# A minibinder interface on a Spirosomataceae lysozyme family protein

The binder covers a patch of strands, loops and helix on a lysozyme family protein from Spirosomataceae, a surface where aromatic and aliphatic side chains lie among charged and polar ones. None of the binders described here has been made or assayed, so all structures and effects on binding are predictions.

Target sequence: MNKKKFILTVGIVLKSAIAFPADFNRYFPHLLKAEGVLFTVTQYDRGGATKYGVTLSTYKRACLRAIALACDKDADGKVSAFDLALTTQHDIKPIYKAMYWNYANAQTIHNQAIAETIVDILVNCGPGKDKANVKAIQRIVGATPDGVFGTATIRKINKANPGKLYSKIYQYRTHYYQAIGVGNQRKFLRGWLNRIENLKKIHLHEKYI

Starting binder, 71 residues: MKIEFNIDKNPRFSPDIKRALKAYQSAISNGADPETIDSALADAISVLKKSGSFSDDEILEIIGEAARKNR

The predicted pose of the binder on its target:
């Protein structure tokens, strides 16, 4: 479905107060802006390789689960840092959708910015030990904190005021980064806080919140 | 293993390797589109592998250092 056709349909339906699914294709460029596009390797640690923000371990998992295809890009019979280095945006996009967007059932969230900020937690922080980050979102919306983005949780998310919910999630993310950004992780704190501020600016500019 | 980080001074780098690494550095520093950076990276990896002169770990170190020197 092309954007013009979808936009026309959505425009008609919006006057009827019908929900629109959040769109991964709108998030992906925001995500890449935050993650960057470069292949990077931690000096002397090939296990620290990333490209488009995807780690080698994540790439290997996507390949084992058949989420990523054509994984042996240099045809050496294994999946290595070179295969990750040879990926393009086309190769990376389905990984982010399957492993993060679909994990949150984000296509069922009505507000684009809410969907994006929730998924961005999963991308940058993960679901947390014992699903702590998922449970925190559930508590914010008054859902049962079972650690699963099920139908009841999504209903609560969709009923919440988007501006107020966004602010509460932003506050949660700020405190999360401040709590872990200590000791030898302090050097990352500014970057983590800049990430959520930059994403918020995009969401305000695009008038989702 | 330590790799000489000055591309022009490294005696293990052939003219083809120097050219590929400099193209990769230039694509990054000039802010080329992602497709151009990806192509330059793929070319650099290919040239390093075809030389037969470097292990996989050495190639990753070379690529990593080339990108870091442009940051």
């Amino acid at each position: 479905m092309n954007k013009k056709k979808f936009i026309l349909t959505v425009g008609i339906v919006l006057k009827s107060a019908i929900a629109f699914p959040a769109d991964f294709n709108r998030y992906f460029p925001h995500l890449l802006k935050a993650e960057g596009v470069l292949f990077t390797v931690t000096q002397y640690d090939r296990g620290g390789a990333t490209k488009y923000g995807v780690t080698l371990s994540t790439y290997k998992r996507a390949c084992l689960r058949a989420i990523a295809l054509a994984c042996d890009k240099d045809a050496d019979g294994k999946v290595s840092a070179f295969d990750l280095a040879l990926t393009t945006q086309h190769d990376i996009k389905p990984i982010y959708k399957a492993m993060y967007w679909n994990y949150a059932n984000a296509q069922t969230i009505h507000n684009q910015a809410i969907a994006e900020t929730i998924v961005d937690i999963l991308v940058n922080c993960g679901p947390g030990k014992d699903k702590a980050n998922v449970k925190a979102i559930q508590r914010i919306v008054g859902a049962t904190p079972d650690g699963v983005f099920g139908t009841a949780t999504i209903r609560k998310i969709n009923k919440a005021n988007p501006g107020k919910l966004y602010s509460k999630i932003y506050q949660y993310r700020t405190h999360y980064y401040q709590a872990i950004g200590v000791g030898n992780q302090r050097k990352f704190l500014r970057g983590w806080l800049n990430r959520i501020e930059n994403l918020k600016k995009i969401h305000l500019h695009e008038k989702y919140i | 293993m330590k790799i000489e980080f000055n591309i022009d001074k490294n005696p293990r780098f052939s003219p083809d390797i120097k050219r590929a690494l400099k193209a990769y550095q230039s694509a990054i520093s000039n802010g080329a589109d992602p497709e151009t950076i990806d192509s330059a990276l793929a070319d650099a990896i290919s040239v390093l592998k075809k030389s037969g002169s470097f292990s996989d770990d050495e190639i990753l170190e070379i690529i990593g250092e080339a990108a870091r020197k442009n940051r």

The starting design, which is the first running best, meets the target mainly through helices 2 and 3. Every mutation is in the binder, and each mutant is built from the running best and compared with it.

## The binder's periphery

The first mutant combines M1V and R71Q, and predicted affinity stays about the same. Both positions lie in terminal loops. Binder Met1 only grazes target Tyr44, while Val1, Arg71 and Gln71 make no lasting contact, so there appears to be little to lose. Neither mutation is kept.

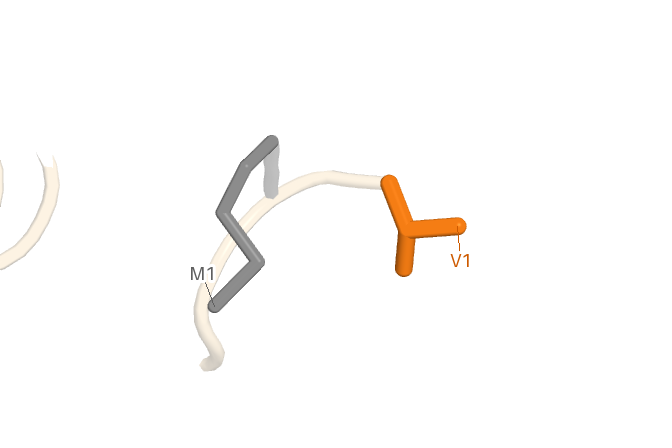
M1V, with the old binder laid onto the new pose, the old side chain gray and the new one orange; target residues, blue in close-ups, are too distant to appear here. In every panel, a dashed line is a polar contact in that particular model; the description keeps to bonds found in a majority of the models.

V47A, in helix 2, leaves the modelled interaction essentially unchanged. Neither valine nor alanine has a steady partner on the target, which probably explains why the shorter side chain is tolerated. The running best retains valine.

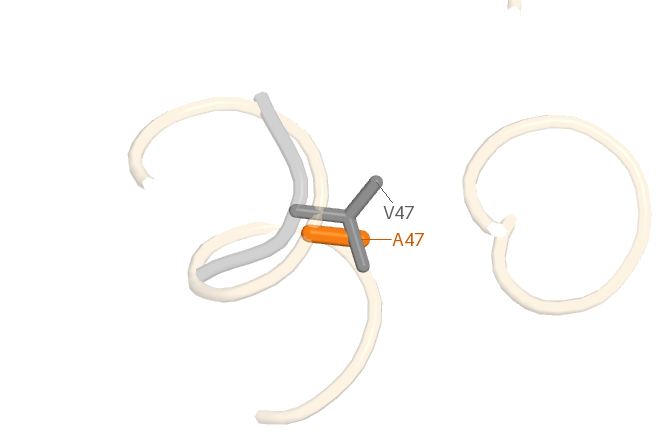
V47A, with no target residue near enough to be drawn.

## The contact faces of helices 2 and 3

With L41P, D56L and E61M together, predicted affinity falls sharply. In the running best, Leu41 of helix 2 rests against target Phe39 and Ala85, while in helix 3 Asp56 meets target Phe82 and Glu61 brushes target Tyr44. The mutant cannot be placed reliably on the target and is discarded. Proline removes a large hydrophobic side chain and tends to break helices, making it a plausible cause, although its effect is not isolated.

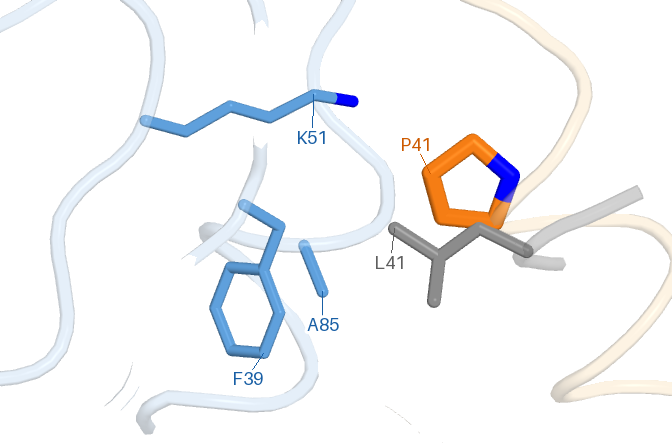
L41P beside target Phe39, Lys51 and Ala85.

Combining D38E, E65K and R68Y makes the modelled interaction much weaker. Binder Asp38, in helix 2, forms a salt bridge with target Lys51 and a hydrogen bond to target Tyr52. From helix 3, Glu65 hydrogen-bonds to target Gln43, and Arg68 to the backbone of target Val41. Lengthening one acid, reversing another's charge and replacing the arginine could each upset these directional bonds, but the mutant's position is too uncertain to tell. It is set aside.

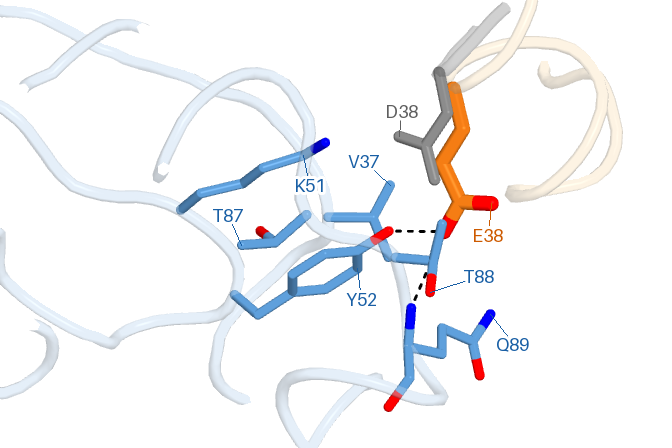
D38E with nearby target residues, including Val37, Lys51 and Tyr52.

A mutant carrying Y24I, D38F and E61Y shows a large fall in predicted affinity. Binder Tyr24, in helix 1, and Glu61 start with only marginal contacts, to target Phe39 and Tyr44 respectively. Phenylalanine cannot reproduce the polar bonds of binder Asp38, so D38F is a reasonable suspect. No dependable complex emerges to confirm this, and all three mutations are dropped.

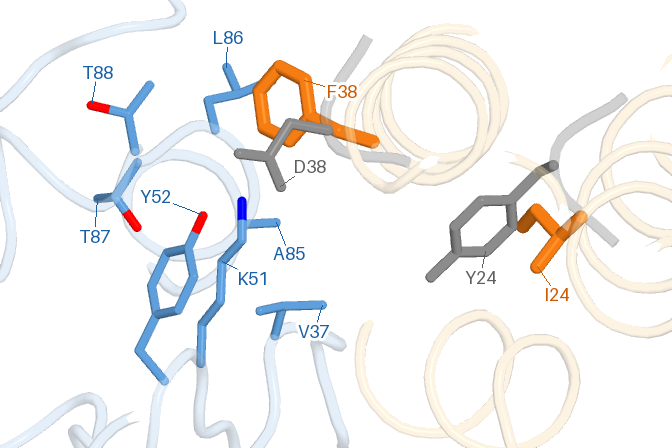
D38F and Y24I, shown with target residues including Val37, Lys51, Tyr52 and Ala85.

D57A, in helix 3, has no appreciable effect on predicted affinity. Alanine gives up the salt bridge to target Arg46 without finding another partner, and binder Leu60 also loses contact with that arginine. The bridge seems dispensable, perhaps because water competes well for both charges. The running best is unchanged.

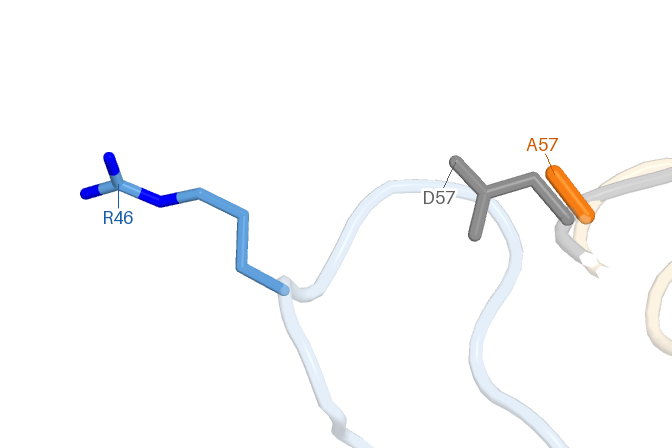
D57A next to target Arg46.

After P34A, in helix 2, the modelled interaction is about as strong as before. Alanine sits against target Val37 as proline does, suggesting that a methyl group suffices here. Binder Asp57 adds packing against target Arg46 without evident benefit, and the starting design remains the running best.

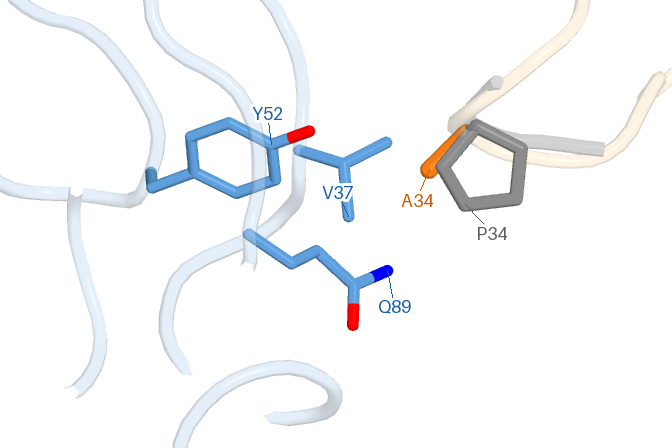
P34A near target Val37, Tyr52 and Gln89.

When K49E, I63T and E65D are introduced together, predicted affinity drops steeply. Binder Lys49, in helix 2, pairs with target Asp74 and lies against target Phe82. In helix 3, Ile63 contacts target Phe39 and Glu65 bonds to target Gln43. The mutant has no trustworthy binding arrangement and is not retained. An acid facing an acid, a polar group beside an aromatic ring and a shortened hydrogen-bonding side chain could all contribute.

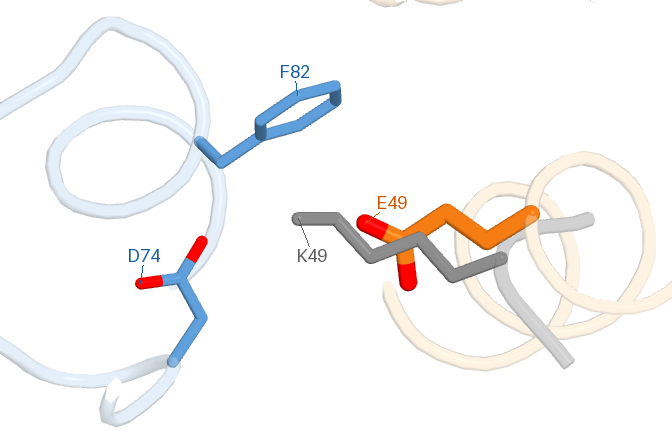
K49E with target Asp74 and Phe82.

## Around target Val37, Leu38 and Tyr44

P34A, D57A and N70G together make the modelled interaction stronger. Binder Ala34 keeps the contact with target Val37, and Ala57 forgoes the bridge to target Arg46. Position 70, in helix 3, has no steady contact before or after, but its neighbour Arg71 now reaches target Leu38. Glycine may let the binder's tail bend toward the surface. The two alanine mutations are each neutral alone, which points to N70G or to a joint effect. This mutant becomes the running best.

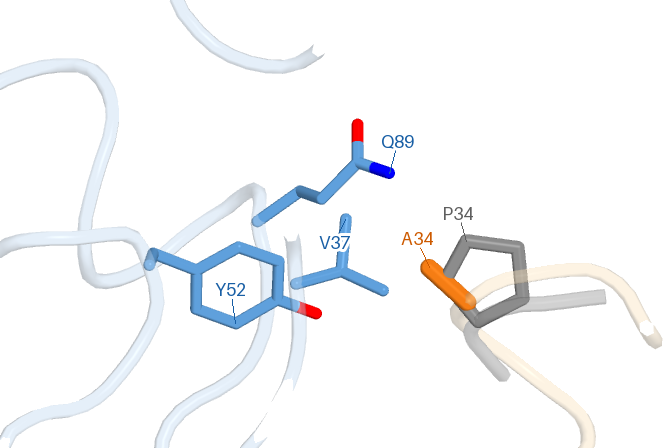
P34A in the triple mutant, with target Val37, Tyr52 and Gln89.

With A34L, predicted affinity holds roughly level. Leucine touches target Val37, as alanine does, and binder Arg68 loses its packing against target Gln43. The extra bulk appears to offer no net gain, so alanine stays.

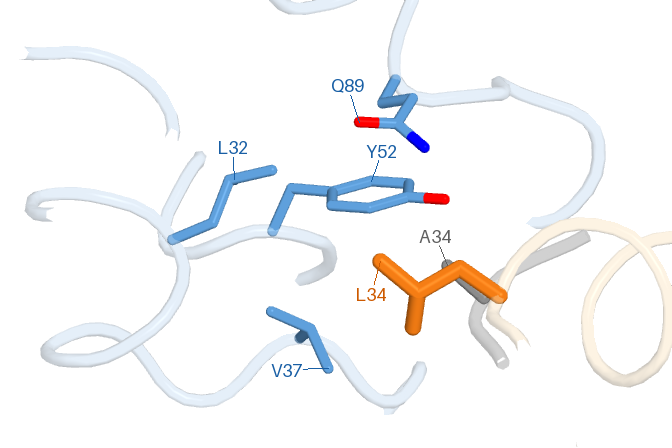
A34L among target Leu32, Val37, Tyr52 and Gln89.

The helix 3 pair E61Y and A67T raises predicted affinity. Binder Glu61 has no steady partner in the running best, whereas Tyr61 lies against target Tyr44. Binder Ala67 only skims target Phe39, whereas Thr67 hydrogen-bonds to that residue's backbone and contacts target Leu38. Packing between binder Arg68 and target Gln43 is lost. Aromatic contact and threonine's mix of hydroxyl and methyl groups both plausibly suit this surface, though their shares cannot be separated. The earlier loss in a mutant containing E61Y therefore probably reflects its companions. Both mutations are carried forward.

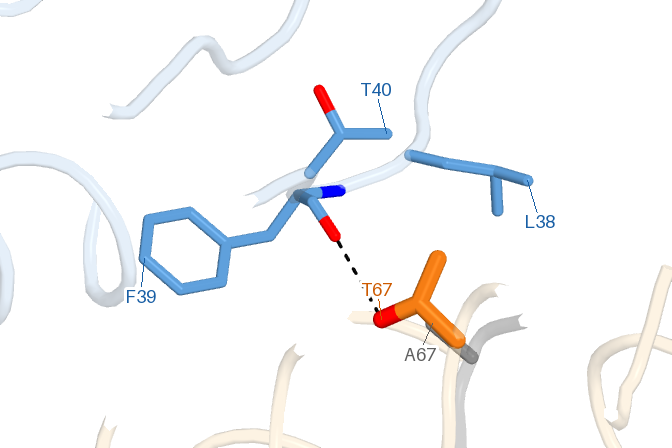
A67T alongside target Leu38, Phe39 and Thr40.

On adding A34F and R71M, the modelled interaction gets weaker. Binder Phe34 retains the contact with target Val37 and adds one with target Gln89, while Met71 meets target Leu38 as arginine does. These contacts do not explain the decline, and neither mutation is kept.

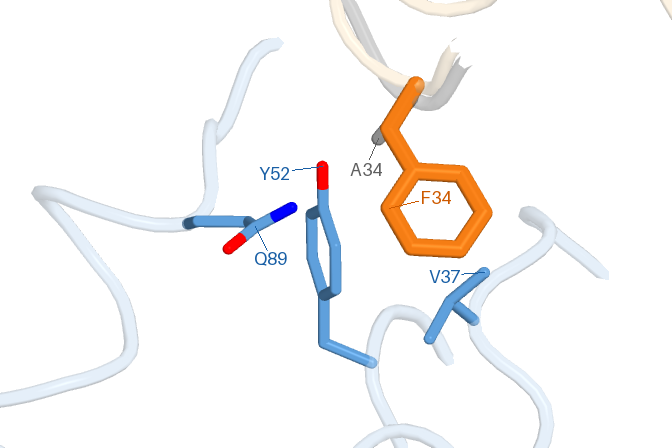
A34F with target Val37, Tyr52 and Gln89.

## Around target Phe39 and Phe82

I63L, in helix 3, strengthens the modelled interaction. Both isomers contact target Phe39, and binder Ile45 in helix 2 gains a contact with target Leu86. Leucine's different branching and greater helix propensity may help the two helices settle onto the target. The mutation joins the running best.

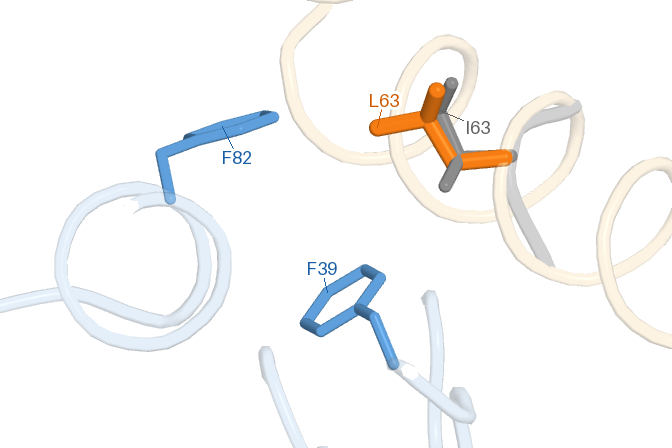
I63L with target Phe39 and Phe82.

K49H, A57V and L60G together bring a large drop in predicted affinity. Binder His49 still meets target Phe82 but lacks the salt bridge to target Asp74, and Val57 loses alanine's faint contacts with target Tyr44 and Asp45. Binder Leu60 spans target Phe39, Tyr44, Ala81 and Phe82, whereas glycine scarcely reaches target Phe39 and Val41. Binder Met1 and Tyr61 also part from target Tyr44, and binder Asp56 approaches the like-charged target Asp76.

New contacts from binder Ile45 to target Ala85 and from binder Thr67 to target Phe39 do not appear to compensate. A hydrophobic gap and the missing bridge are both likely contributors, and the mutant is discarded.

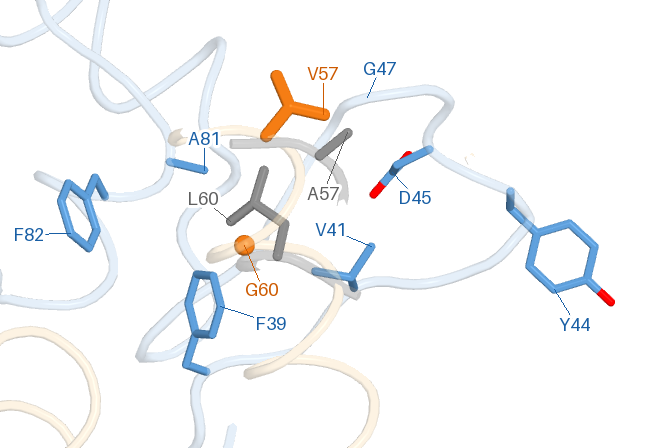
L60G and A57V, with target residues including Phe39, Tyr44, Ala81 and Phe82.

With I59K, in helix 3, predicted affinity rises. Lysine preserves isoleucine's contact with target Phe82, presumably through its long aliphatic stem. Binder Leu63 gains contact with that ring as binder Ile45 leaves it, and binder Lys49 now packs against its salt-bridge partner, target Asp74. The gain may come from this repacking, since Lys59 forms no salt bridge with the target. The mutation is kept.

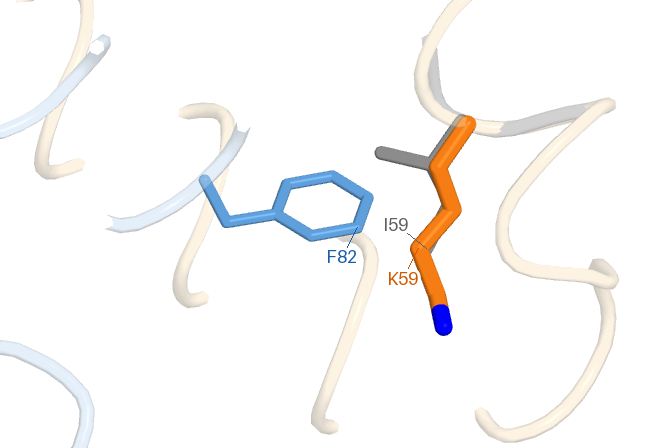
I59K beside target Phe82.

## The interface as a whole

The best design overall carries P34A, D57A, I59K, E61Y, I63L, A67T and N70G. Its complex is predicted with confidence, and its modelled interaction is far stronger than that of the starting design.

Final binder: MKIEFNIDKNPRFSPDIKRALKAYQSAISNGADAETIDSALADAISVLKKSGSFSDAEKLYILGEATRKGR

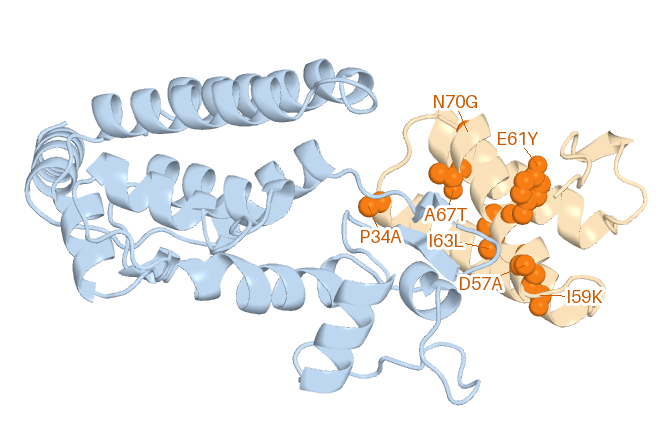
The whole final complex, with the target pale blue, the binder pale orange and side chains that differ from the start as orange spheres.

The predictions favor a hydrophobic centre, with leucines at binder positions 41, 60 and 63 covering target Phe39 and Phe82, and a lysine at 59 lying against the latter ring. Around it, they favor keeping binder Asp38 opposite target Lys51 and Tyr52, and binder Lys49 opposite target Asp74. The evidence for positions 38, 41, 49 and 60 comes from their contacts and from combined mutations, so their individual weights are uncertain.

Toward the edges, the predictions favor binder Tyr61 against target Tyr44, together with binder Thr67 at target Leu38 and the Phe39 backbone. Binder Gly70 accompanies a further contact from Arg71 to target Leu38. Alanine suffices at binder positions 34 and 57, and a salt bridge to target Arg46 appears unnecessary. The changes to avoid, judging by the mutants with much lower predicted affinity, are proline or glycine in place of the central leucines, a small polar side chain at position 63, and replacement of the charged residues that pair with target Lys51 and Asp74.